# Nanobody design against the VWFC domain of rat intestinal mucin-like protein

Target, the VWFC domain of intestinal mucin-like protein from Rattus norvegicus: CGCVGPDNVPREFGEHFEFDCKDCVCLEGGSGIVCQPKKCARGNLTTCEEDGTYLVVEADPDDKCCNTTSCK

Starting nanobody (VHH): QVQLVESGGGLVQPGGSLRLSCAASGFNLEDYDMNWVRQPPGKGLEWVSGIKADGNKKTYADSVEGRFTIIRDNDKKMVYLQMTSLKTEDTAVYYCARYILTYHGHYLEHEGQGTQVTVSS

The site on the target consists mostly of strand residues (V4, G5, N8, F19, K22, V25 and the stretch I33, V34, C35, Q36, P37), together with loop residues P6, L27 and S31. Many of these side chains are nonpolar, and K22 carries a positive charge.

Every structure and binding outcome described here is computed, and none is measured. The starting nanobody cannot be placed on the target with confidence. Each step mutates the parent, meaning the best design so far, and is compared with it. Residues are numbered sequentially along each chain, not by an antibody scheme.

## Step 1: N56->G

In this model, N56->G appears to leave the nanobody no better or worse at binding. The mutation removes a polar side chain from CDR2 and gives the backbone more freedom. Neither version docks reliably, and the starting design remains the parent.

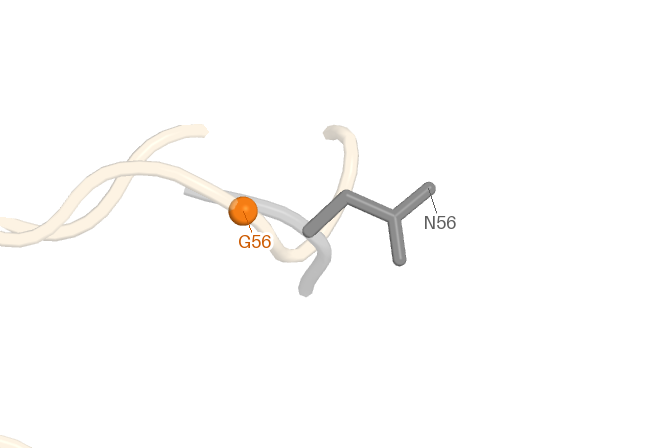
Close-up of N56->G, with the old side chain gray and the new residue orange; target residues, blue in other close-ups, are too distant to appear. Dashes in these pictures mark polar contacts in a single prediction; some don't hold up in repeat predictions, and the text doesn't count them.

## Step 2: E109->D

The E109->D variant underperforms the parent in predicted binding and is dropped. This CDR3 side chain keeps its negative charge but becomes one carbon shorter. With no dependable pose for either design, the loss cannot be traced to a contact.

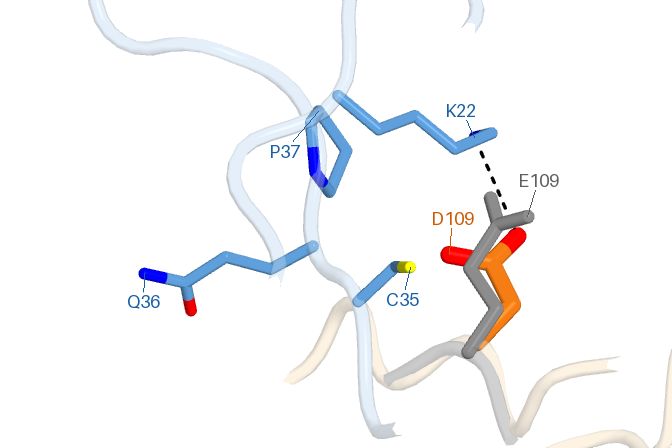
E109->D with target residues K22, C35, Q36 and P37.

## Step 3: L108->F

The mutation is L108->F, and the predicted outcome for binding is essentially no change. An aromatic ring in place of a branched aliphatic side chain in CDR3 leaves the docking uncertain, so the parent stays.

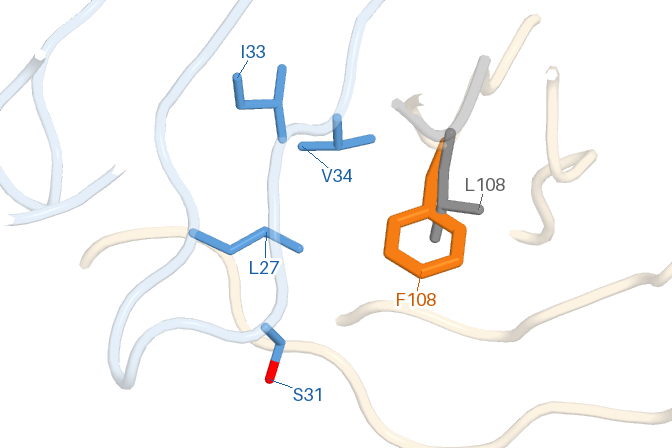
L108->F with target residues L27, S31, I33 and V34.

## Step 4: N28->T

As modelled, N28->T leaves binding about where it was and is not kept. It exchanges one small polar residue for another in CDR1, and the nanobody still has no clear position on the target.

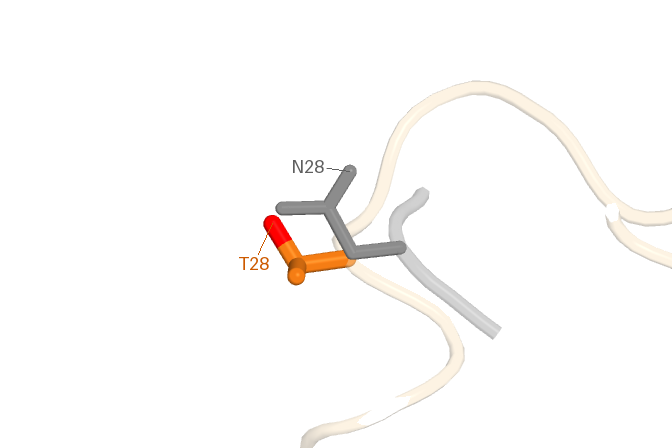
N28->T, with no target residue near enough to show.

## Step 5: H104->Y

Predicted binding of the H104->Y variant parallels that of the parent. This variant does settle on the target, with its new CDR3 tyrosine against target D7 and N8. A ring with a polar hydroxyl is a plausible partner for those residues, but the contact brings no clear advantage and H104 stays.

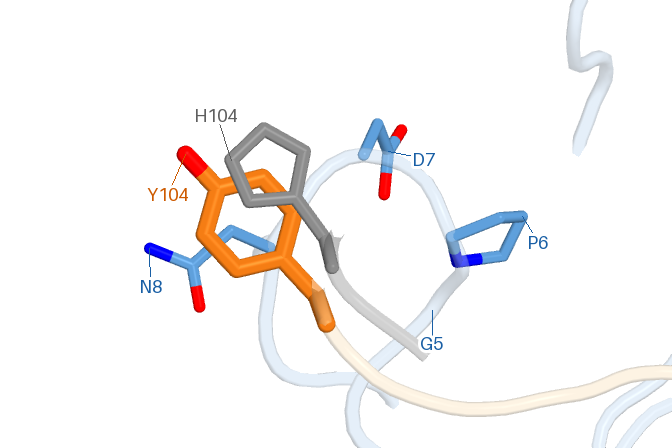
H104->Y with target residues G5, P6, D7 and N8.

## Step 6: H104->R

The same position receives H104->R, and computed binding is about unchanged. Arginine could in principle pair with an acidic target residue such as D7, but no reliable pose supports that pairing. The parent is retained.

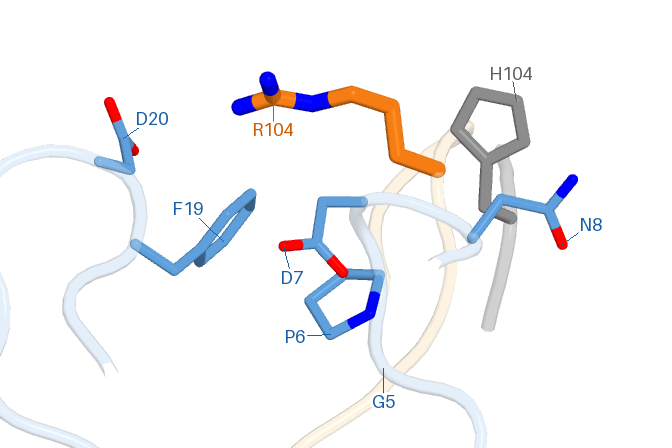
H104->R with target residues G5 to N8, F19 and D20.

## Step 7: Y107->T + L108->Y

In this model, Y107->T + L108->Y appears to make the nanobody worse at binding, and the pair is discarded. CDR3 loses a ring at 107 and gains one at 108. The docking is unresolved, and the loss cannot be assigned to either mutation.

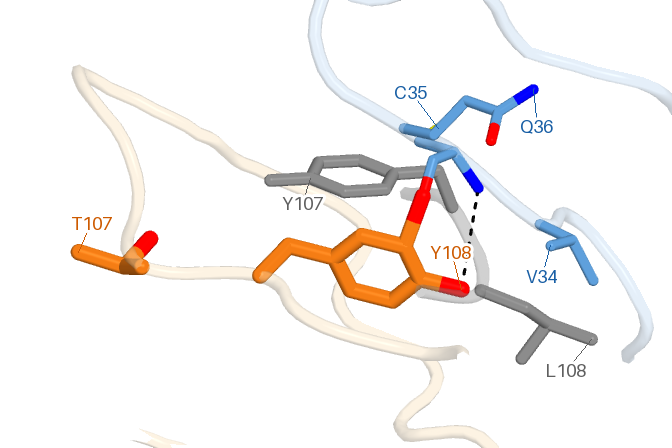
Y107->T + L108->Y with target V34, C35 and Q36, the old binder overlaid on the new pose.

## Step 8: Y107->W

The Y107->W variant roughly matches the parent in predicted binding. The position stays aromatic and grows larger, without producing a well-defined complex. Tyrosine is kept.

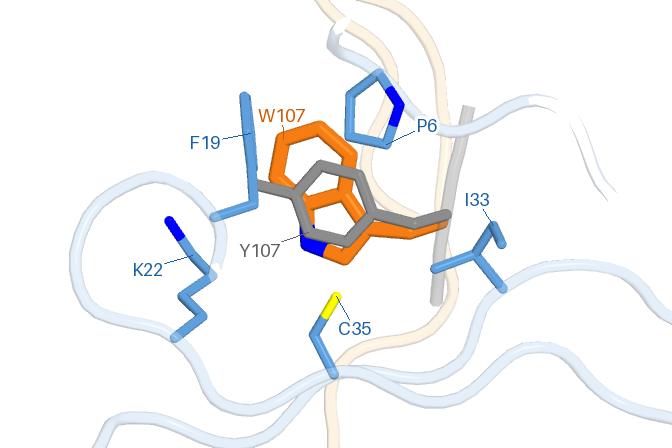
Y107->W with target residues P6, F19, K22, I33 and C35.

## Step 9: N56->G + I100->V

With N56->G + I100->V, the computed outcome is no real change. The CDR2 glycine of step 1 is joined by the loss of a methyl group early in CDR3. Placement remains uncertain, and neither mutation is carried forward.

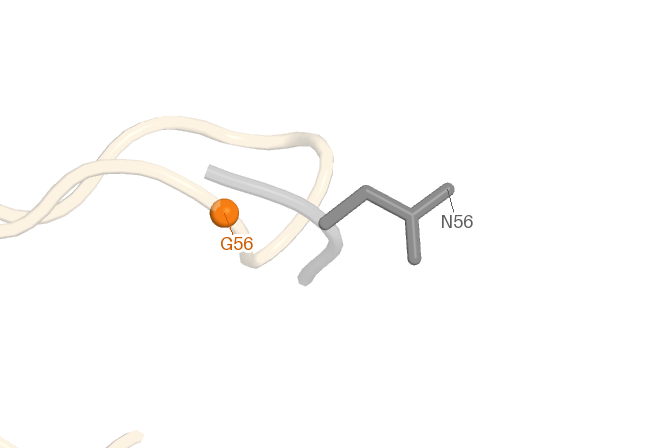
The N56->G mutation of this pair, with no target residue in range.

## Step 10: H106->S

H106->S appears neither to help nor to harm modelled binding. A small hydroxyl side chain replaces a ring in CDR3, again without a trustworthy pose. The starting design is still the parent.

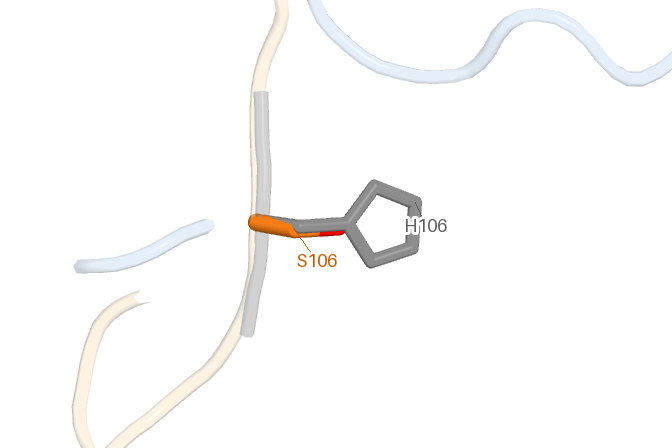
H106->S, with no target residue close enough to draw.

## Step 11: H104->M + E109->S

The H104->M + E109->S variant falls behind the parent in predicted binding and is dropped. Position 104 becomes nonpolar, while 109 loses length and charge. Earlier single mutations were neutral at 104 and harmful at 109, which casts suspicion on the serine, but it is not tested alone and there are no reliable contacts to consult.

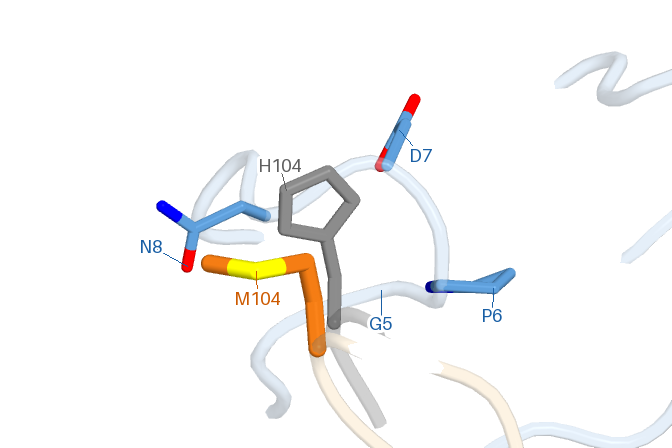
The H104->M mutation of this pair, with target residues G5, P6, D7 and N8.

## Step 12: N56->G + E109->D

N56->G + E109->D is introduced, and the predicted outcome is a decline. No convincing pose emerges, but the result agrees with steps 1 and 2, where the glycine is neutral and the aspartate unfavorable. The parent stays.

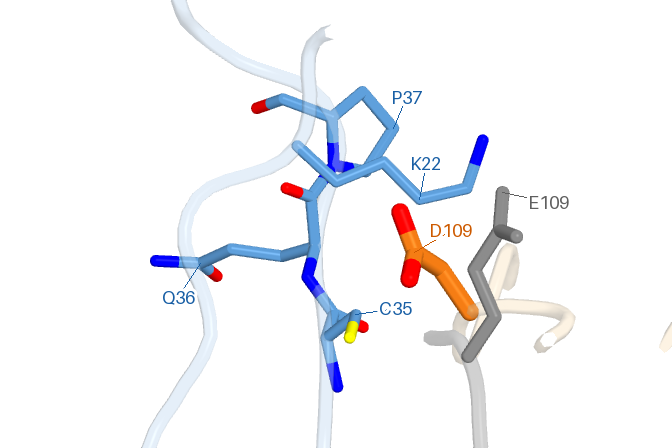
The E109->D mutation of this pair, with target residues K22, C35, Q36 and P37.

## Step 13: L108->M

In this model, L108->M appears to leave the nanobody better at binding, and the variant becomes the parent. Where the leucine design had no settled position, M108 lies against target V34, and its backbone hydrogen-bonds to the backbone of target I33 and C35. CDR3 thus pairs with the target strand as neighboring strands do in a β-sheet.

Leucine and phenylalanine are also nonpolar and offer the same backbone groups, so neither property explains the gain. Methionine's flexible, unbranched side chain may fit more easily against V34 and let the backbones meet.

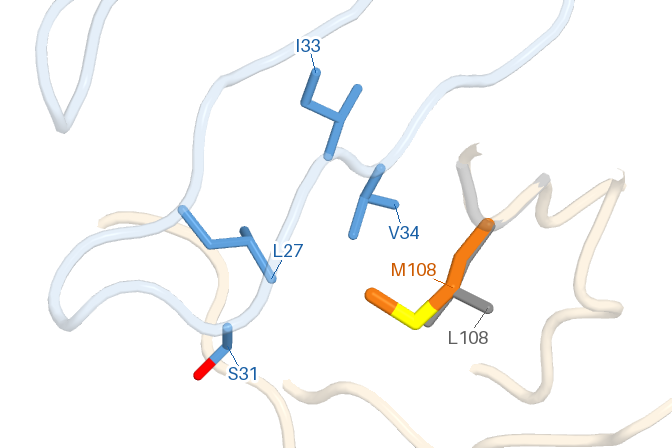
L108->M with target residues L27, S31, I33 and V34.

## Step 14: T102->F + E109->D

The T102->F + E109->D variant underperforms the new parent in predicted binding and is not kept. In the parent, CDR3 residue T102 only grazes target P6, while E109 rests against target K22 and forms a salt bridge with it. The variant no longer docks reliably. Aspartate may reach K22 less well, in line with its earlier results, though the bulky ring at 102 could also contribute.

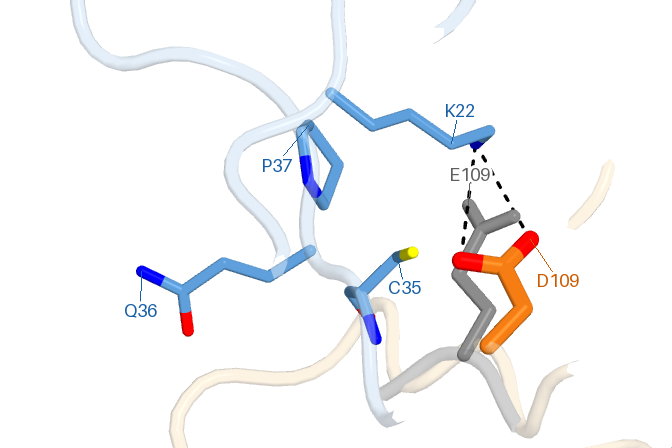
The E109->D mutation of this pair, beside target K22, C35, Q36 and P37.

## Step 15: E109->L

The mutation is E109->L, and the outcome is a large decline in predicted binding. Leucine cannot form the salt bridge to target K22, and the defined pose is lost. This suggests that the current parent depends on that charge pair to hold CDR3 in place. The parent is unchanged.

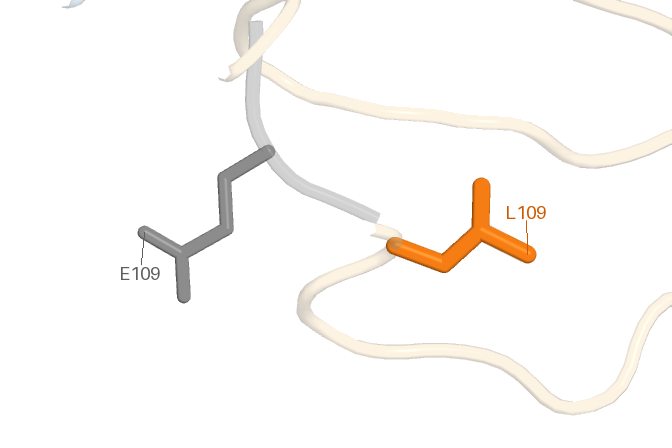
E109->L, the old binder overlaid on the new pose, with no target residue near enough to show.

## Step 16: E109->L + H110->F

As modelled, E109->L + H110->F makes the nanobody better at binding, and both mutations are carried forward. L109 gives up the salt bridge but lies against target K22, C35 and Q36. At the end of CDR3, F110 keeps the histidine's backbone hydrogen bond to target C35 and its contact with Q36, and adds packing against V34 and C35. Elsewhere, nanobody framework residue V37 now meets target V34, and nanobody H104 meets target N8.

This variant differs from that of step 15 only by H110->F, so phenylalanine accounts for the rescue. Its extra nonpolar packing probably secures the strand pairing enough for leucine to use the hydrocarbon part of K22 in place of its charge. F110 is not tested with E109, so whether leucine helps or is merely tolerated is unknown.

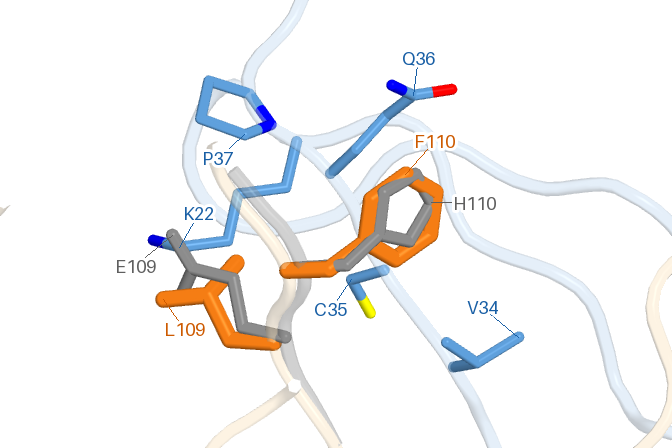
E109->L + H110->F with target residues K22, V34, C35, Q36 and P37.

## Step 17: H106->G

The H106->G variant outperforms the parent in predicted binding and is kept. Histidine and glycine both make only marginal contact with target I33, so the contacts do not explain the gain. Glycine may ease the bend in CDR3 just before the paired strand. Serine is neutral here in step 10, but on a different parent, which limits the comparison.

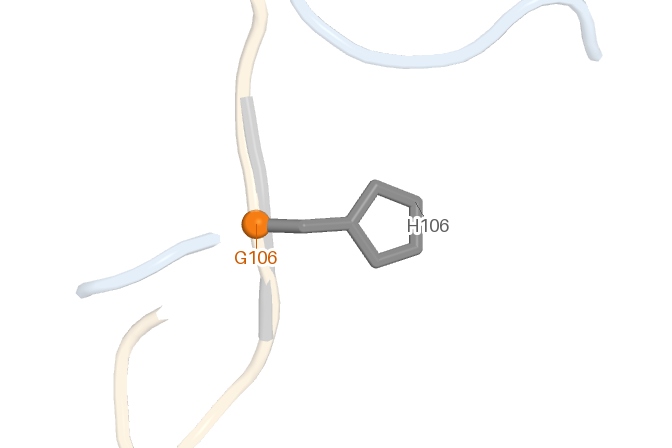
H106->G, with no target residue close enough to draw.

## The final design

The best design is that of step 17, carrying H106->G + L108->M + E109->L + H110->F: QVQLVESGGGLVQPGGSLRLSCAASGFNLEDYDMNWVRQPPGKGLEWVSGIKADGNKKTYADSVEGRFTIIRDNDKKMVYLQMTSLKTEDTAVYYCARYILTYHGGYMLFEGQGTQVTVSS

Its predicted binding is far better than that of the starting nanobody, and confidence in the modelled interface is moderate.

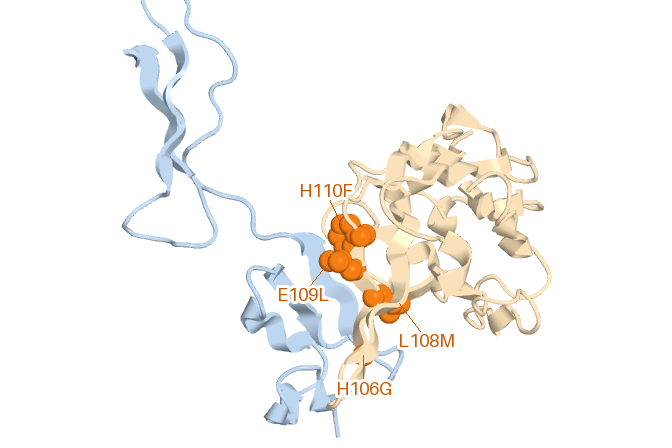
The whole final complex, with the target pale blue, the nanobody pale orange and the side chains that differ from the start as orange spheres.

## What the target wants from a binder

The predictions favor a CDR3 that runs alongside the target strand from I33 to P37, held by backbone hydrogen bonds from nanobody positions 108 and 110. They favor flexible, nonpolar methionine at 108 and aromatic phenylalanine at 110, both against target V34, with glycine at 106 leading into the strand. Position 109 faces target K22 and can take glutamate for a salt bridge, or leucine for packing when F110 is present.

Nanobody Y107 lays an aromatic side chain across target P6, F19, K22, I33 and C35. Around this core, nanobody V37 and L45 cover target V34, W47 meets target S31, T102 and H104 rest on target P6, H104 also reaches target N8, and E111 meets target P37.

The predictions argue against aspartate at 109 and against leucine there without F110. Serine at 109 and threonine at 107 with tyrosine at 108 are also suspect, though the evidence comes only from double mutants. Larger rings at 104, 107 or 108 bring no predicted gain in the starting design, so added bulk alone does not appear to be enough.